# A nanobody against a response regulator domain

How does a binder grip a site where exposed strand backbone lies among nonpolar side chains and charged glutamates? It must cover the greasy surface while replacing the hydrogen bonds that polar groups would otherwise make with water. The target posing this problem is a response regulatory domain-containing protein from unclassified Elusimicrobiota.

Target sequence: MPKTILAVDDEESLLRLYERALSDRGYMITLANGTTRARALMGANSYDLLITDLMLGDGSGTELIELAAAGNGKTKCILITGSVKHCEMPLFAEKYGLKGFFEKPFSIEALQGLVKEILQEPA

Starting nanobody: QVQLQESGGGLVQPGGSLRLSCAASGLISDDYAMSWYRQAPGKERELVATTYVGTDRTQYADSVKGRFTISRDNAKNTVSLQMNSLKPEDTAVYYCNLMEKIGSLHRDYWGQGTQVTVSS

Predicted complex (target, then binder):
Amino acid sequence: MPKTILAVDDEESLLRLYERALSDRGYMITLANGTTRARALMGANSYDLLITDLMLGDGSGTELIELAAAGNGKTKCILITGSVKHCEMPLFAEKYGLKGFFEKPFSIEALQGLVKEILQEPA
Amino acid sequence: QVQLQESGGGLVQPGGSLRLSCAASGLISDDYAMSWYRQAPGKERELVATTYVGTDRTQYADSVKGRFTISRDNAKNTVSLQMNSLKPEDTAVYYCNLMEKIGSLHRDYWGQGTQVTVSS
């Protein structure tokens, strides 16, 4: 069964990059351009990985991470953000079980590497 | 994988001192910070102190300034927390954290914690 990924960002060009880069690696990718669409998808489906921007036009990626944590607890999360507060991020990561986060701009190859590492870990 | 091992916790009387240590092992980049956090029963985990590799910058929570000192030994990948003038409100499990940066990727690691109890 291929691993399923929900990728959420309000930048269309980044969503297209996610789709190309991650589909070429054999993952089943679903895209959402904001919290409204992402919530509907998460209500109807289970995903192995959530990739979300922190700042979305219609809400916050933290809402989606919280929703994933409240569900079956098996959805893993990667956060993409335009800024990093180093003293606060360890608490955020511990609270929500984040496996890592990227600051923008980032390498798509580095993201592919983290995704592979996360999705190969035992549940 | 980075692994962290805390030591030095225990029971101490008010006004006493303890020194905590945290040793890091595994693959570590040269761009990282090491911190101490603590969690008292029924409370959220909170930052106590941070030191950054590559600078002399340190940060402390207001509640511990002047009483606690964070230091590091880069040759041993060890960070220490000297805790003086301990108070009952310092009672908590103390956790070591390492936040590493590899390019644009940030990852953190936690130790298992060491108990500090300040009681008569």
């Amino acid at each position: 069964m291929p691993k399923t990924i929900l990728a959420v960002d309000d930048e269309e060009s980044l969503l297209r990059l996610y789709e190309r880069a991650l589909s070429d690696r054999g993952y089943m990718i679903t895209l959402a351009n904001g919290t409204t669409r992402a919530r509907a998808l998460m209500g109807a489906n289970s995903y192995d990985l959530l990739i979300t921007d922190l700042m979305l036009g219609d809400g916050s990626g933290t809402e989606l991470i919280e929703l994933a944590a409240a569900g079956n607890g098996k959805t893993k999360c990667i956060l993409i953000t335009g800024s990093v507060k180093h003293c606060e991020m360890p608490l955020f990561a511990e609270k929500y079980g984040l496996k890592g986060f990227f600051e923008k701009p980032f390498s798509i190859e580095a993201l592919q590497g983290l995704v592979k590492e996360i999705l190969q870990e035992p549940a | 994988q980075v692994q962290l091992q805390e030591s030095g916790g225990g029971l101490v009387q008010p006004g006493g001192s303890l020194r905590l240590s945290c040793a890091a092992s595994g693959l570590i980049s040269d761009d990282y910070a090491m911190s101490w956090y603590r969690q008292a029963p029924g409370k959220e985990r909170e930052l106590v102190a941070t030191t950054y590799v590559g600078t002399d910058r340190t940060q402390y929570a207001d509640s511990v300034k002047g009483r606690f000192t964070i230091s590091r030994d880069n040759a041993k990948n060890t960070v220490s927390l000297q805790m003086n003038s301990l108070k009952p409100e310092d009672t908590a499990v103390y956790y070591c954290n390492l936040m590493e940066k590899i390019g644009s990727l940030h990852r953190d690691y936690w130790g298992q914690g060491t108990q500090v109890t300040v009681s008569s």

Every structure and every effect on binding here is computed by a predictive model, not measured. Numbering is sequential along each chain and follows no antibody scheme. Each mutant is built on, and compared with, the best nanobody so far, called the template.

## CDR3 along the target strand

What happens with A33→S and H106→Y? A33, in CDR1, has no steady target contact. H106, in CDR3, lies against target V84, F101 and E103, hydrogen-bonding to E103 and pairing backbones with F101. The mutant ranks better and becomes the template. Y106 keeps these contacts and reaches target H86, while S33 stays out of contact. The longer aromatic side chain is the likelier cause, though neither edit is tested alone.

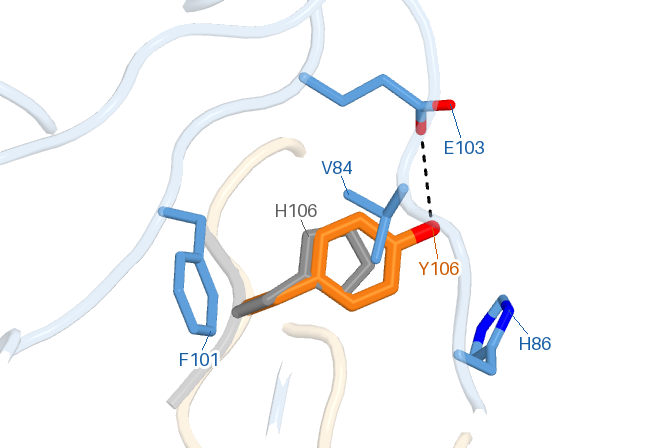
H106→Y, with the old side chain in gray, the new in orange, and target V84, H86, F101 and E103 in blue. The close-ups each come from a single predicted structure, whose polar contacts are dashed; the description keeps to bonds found in a majority of the models.

How does Y106→V fare, replacing the ring that touches target V84, H86, F101 and E103? It ranks far worse. Valine retains the backbone pairing but loses target V84, H86 and the hydrogen bond to E103, probably because it is too short. Binder R45 also loses its salt bridge to target E94.

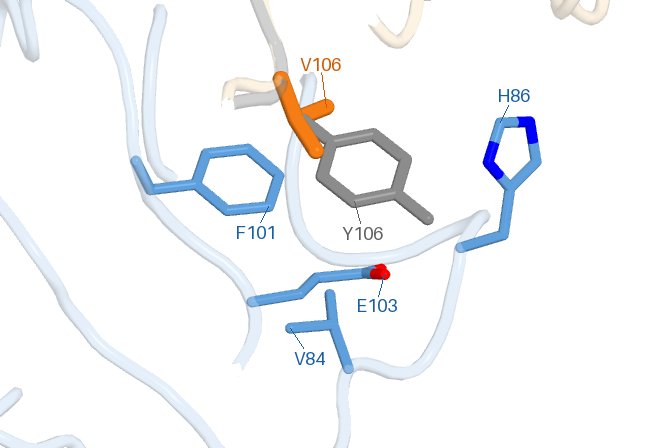
Y106→V beside target V84, H86, F101 and E103.

What about M99→R, S104→K and Y106→L together? M99 rests on target H86, P90 and F101; S104 pairs backbones with target E103 and touches F106; Y106 spans target V84, H86, F101 and E103. The combination is predicted to be strongly deleterious. The model cannot place this mutant reliably, so contacts offer no explanation.

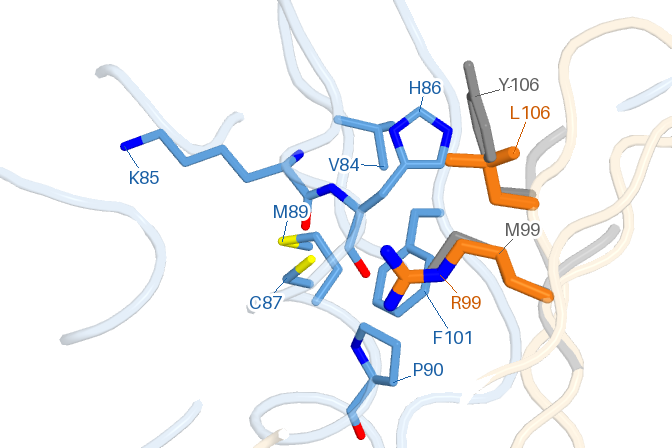
Y106→L and M99→R, laid onto the template's pose, near target V84, H86, P90 and F101.

What does D108→V do where the aspartate lies against target P90? The modelled interaction gets stronger, and the edit is carried forward. Valine touches both P90 and A93 on the target helix, a nonpolar patch that plausibly suits a small hydrocarbon better than a carboxylate.

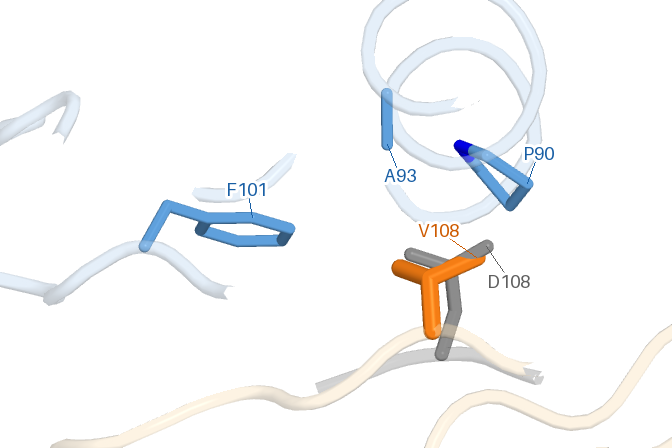
D108→V with target P90, A93 and F101.

## The loops across strand and helix

How do Y52→G, S104→K and Y106→T compare with this template? Y52, in CDR2, touches target H86, S104 meets target E103 and F106, and Y106 covers target V84, F101 and E103. The mutant is inferior by the score. K104 adds target P105, but G52 loses contact and T106 keeps only its backbone bond. Removing the aromatic rings may outweigh what is gained.

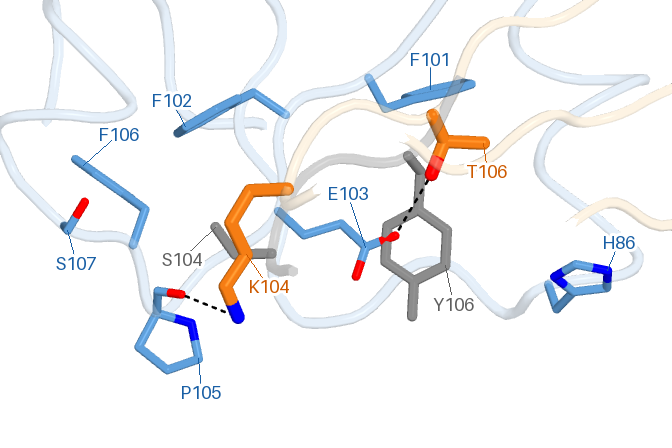
S104→K and Y106→T near target F101, E103, P105 and F106.

What follows from M99→T, Y106→A and V108→F? M99 and Y106 share target F101, while M99 and V108 share target P90. The mutant ranks far worse. F108 spreads over target M89, P90, A93, G100 and F101, but T99 only grazes P90, and A106 retains just its backbone pairing. Extra contact at 108 apparently cannot replace the packing lost nearby.

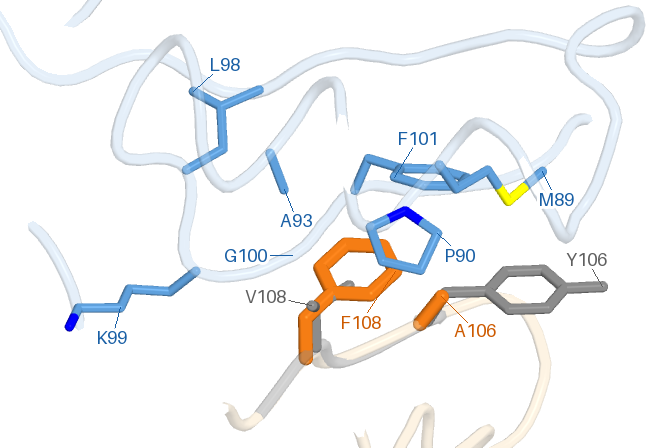
V108→F and Y106→A with target M89, P90, A93 and F101.

What if M99→Y alone replaces the methionine on target H86, P90 and F101? The edit is predicted to be neutral and is not kept. Tyrosine touches the same residues and hydrogen-bonds to H86, but binder Y37 and L47 lose their hold on target C87. Gains and losses may cancel.

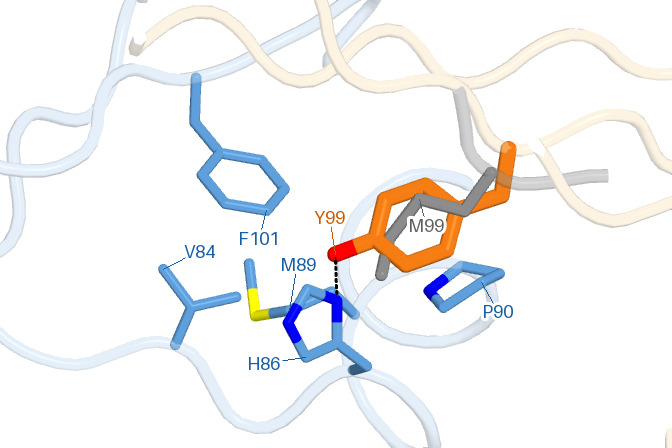
M99→Y among target V84, H86, M89, P90 and F101.

How does Y106→V behave alongside V108→Y? The original tyrosine covers target V84, F101 and E103, and the original valine target P90 and A93. The modelled interaction gets much weaker. Y108 adds target M89 and F101, while V106 loses V84 and the hydrogen bond to E103. Given its effect alone, V106 could account for the drop.

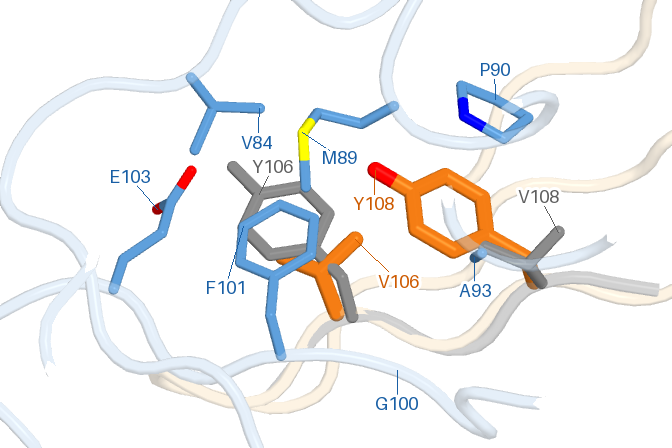
V108→Y and Y106→V near target V84, M89, P90, A93, F101 and E103.

What comes of M99→V, I102→S and V108→N? M99 sits on target H86, P90 and F101, I102 has no steady partner, and V108 sits on target P90 and A93. This mutant ranks worse. N108 preserves its packing and adds a backbone bond to target K99, S102 remains free, and V99 merely brushes target P90. Shortening residue 99 is a plausible cause, though not isolated here.

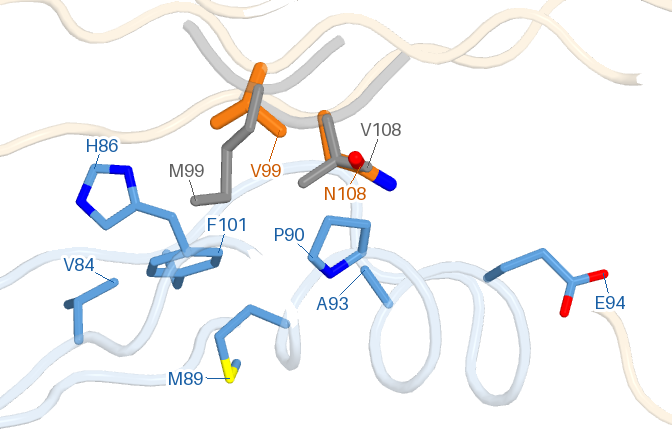
V108→N and M99→V with target H86, P90, A93 and F101.

What is the effect of Q59→A, L105→W and R107→I? Q59 grazes target C87, L105 touches target F102, and R107 forms a salt bridge with target E117. The mutant ranks about the same, so the template stands. W105 extends across target K99 through F102 and reaches L114, but A59 makes no steady contact, the salt bridge disappears and binder Y106 loses V84 and F101. The broader packing may offset these losses.

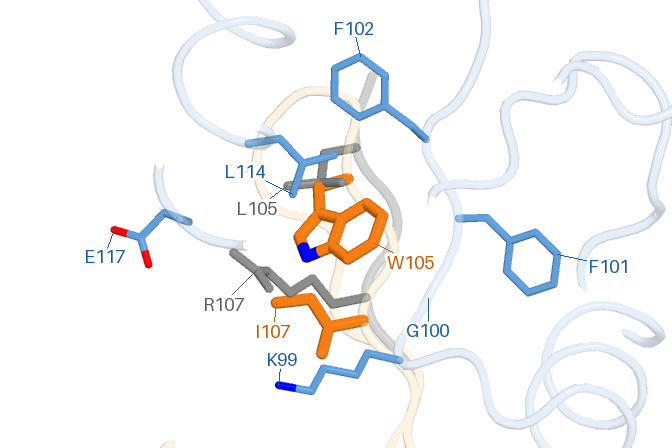
L105→W and R107→I near target K99, F102, L114 and E117.

Where do S104→K, R107→L and V108→M leave the design? The serine meets target E103 and F106, the arginine E117, and the valine P90 and A93. The result is far inferior by the score. K104 adds target P105 and M108 adds target M89 and F101, while L107 cannot form the salt bridge. That loss may contribute, as may the cost of fitting in longer side chains.

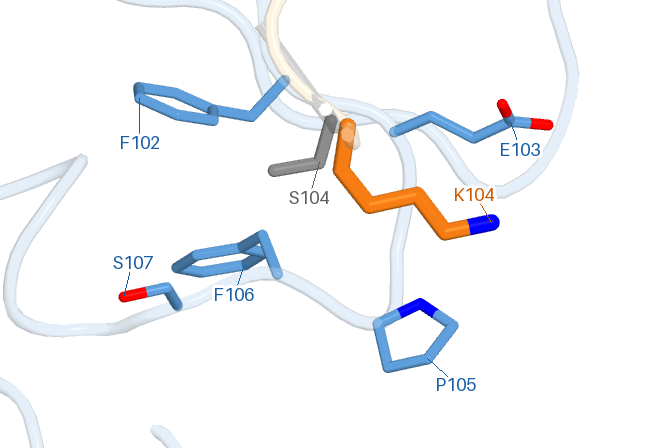
S104→K beside target F102, E103, P105 and F106.

And S104→K with V108→Y, replacing the same serine at target E103 and F106 and the valine at P90 and A93? This pair is predicted to be strongly deleterious. K104 again reaches target P105, and Y108 trades target P90 for G100 and F101. Binder R107 is retained, so suspicion falls on lysine at 104, bulk at 108, or both; the contacts do not settle which.

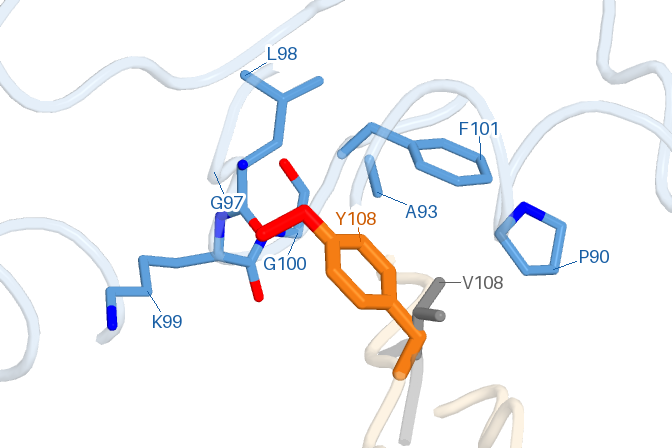
V108→Y with target P90, A93, G100 and F101.

## Around target H86 and C87

What do T50→S, Y52→N and T55→G do in CDR2? Of the original residues, only Y52 has a steady contact, with target H86. The mutant is superior by the score, and all three edits enter the template. S50 lightly touches target C87, while N52 and G55 have no steady partners. These contacts do not explain the gain, and no single edit can take the credit.

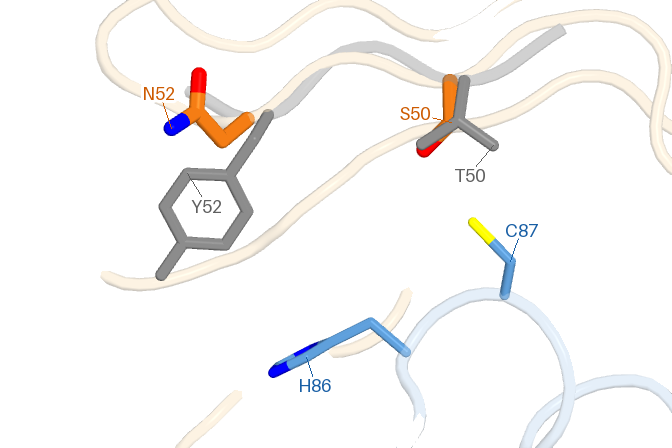
Y52→N and T50→S near target H86 and C87.

What does M99→V do by itself, where methionine spans target H86, P90 and F101? The modelled interaction gets weaker. Valine hardly reaches P90 and loses the others, and binder Y106 slips off target F101. Position 99 seems to need length to fill this space.

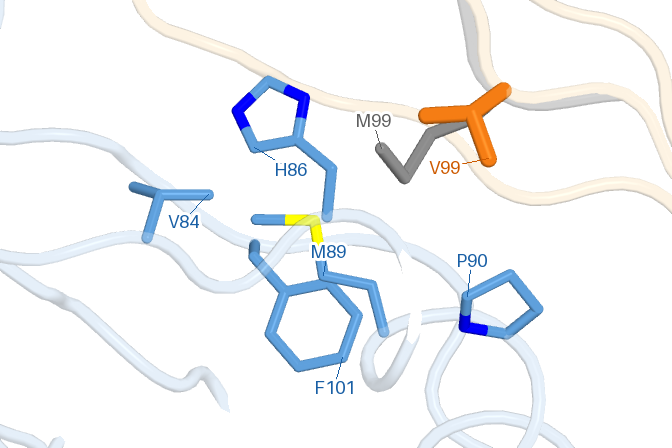
M99→V among target V84, H86, M89, P90 and F101.

How about S50→T and N52→Y, restoring two starting residues, together with M99→F? S50 grazes target C87, N52 is free, and M99 covers target H86, P90 and F101. The mutant ranks worse. T50 loses contact and Y52 skims target H86. F99 adds target V84 and M89, but binder Y37 and L47 let go of C87, as they do with tyrosine at 99. A ring here may disturb the framework contacts, though the reversions could also be responsible.

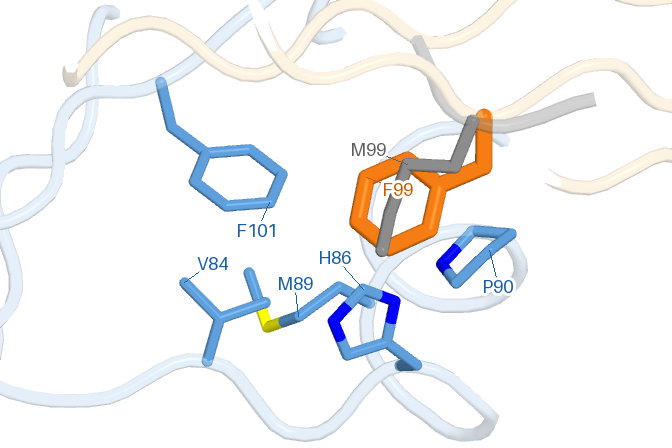
M99→F with target V84, H86, M89, P90 and F101.

## CDR2 and the strand-pairing segment

What results from Q59→N, L105→F and Y106→S? Q59 brushes target C87, L105 rests on target F102, and Y106 covers target V84, H86, F101 and E103. The mutant ranks far worse. N59 has no steady contact, and F105 adds target G100, F101 and L114, but S106 holds only F101. Losing the tyrosine is the likeliest cause, in line with the other nonaromatic residues tried there.

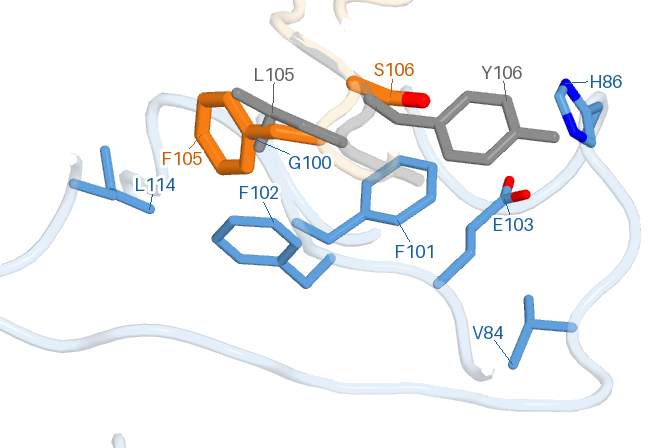
Y106→S and L105→F near target V84, H86, F101, F102, E103 and L114.

## The whole interface

Which design comes out on top? It carries A33→S, T50→S, Y52→N, T55→G, H106→Y and D108→V. It ranks far better than the starting nanobody, and its interface is predicted with confidence.

Final sequence: QVQLQESGGGLVQPGGSLRLSCAASGLISDDYSMSWYRQAPGKERELVASTNVGGDRTQYADSVKGRFTISRDNAKNTVSLQMNSLKPEDTAVYYCNLMEKIGSLYRVYWGQGTQVTVSS

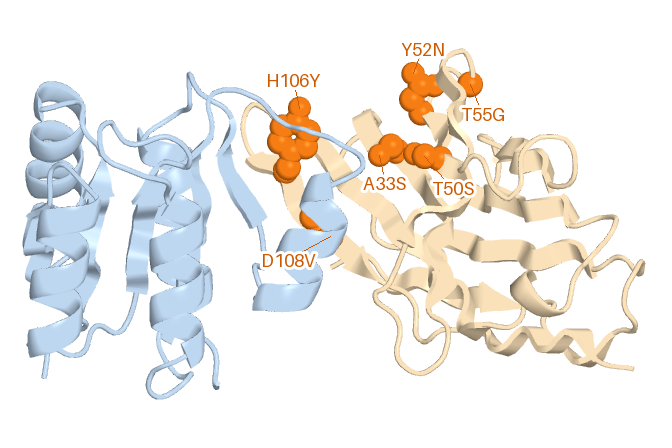
The final complex, with the target pale blue, the binder pale orange and the side chains that differ from the start as orange spheres.

What does this target want from a binder? The predictions favor a CDR3 that pairs backbones with target F101 and E103 and fills the space beside them. That means tyrosine at binder 106 for packing and hydrogen bonding, a long side chain such as methionine at 99 (tyrosine is tolerated), and a compact nonpolar valine at 108 against target P90 and A93. Framework residues Y37, R45, L47 and W110, never edited, complete the modelled interface over target C87, P90, L91 and E94. The CDR2 combination of S50, N52 and G55 is favored as a set.

The predictions argue against nonaromatic residues at binder 106, short branched ones at 99 and aspartate at 108. Lysine at 104 and bulky residues at 108 also look unfavorable, though they appear only alongside other edits. Touching more of the target is not enough for a better rank, especially when established contacts are given up in exchange.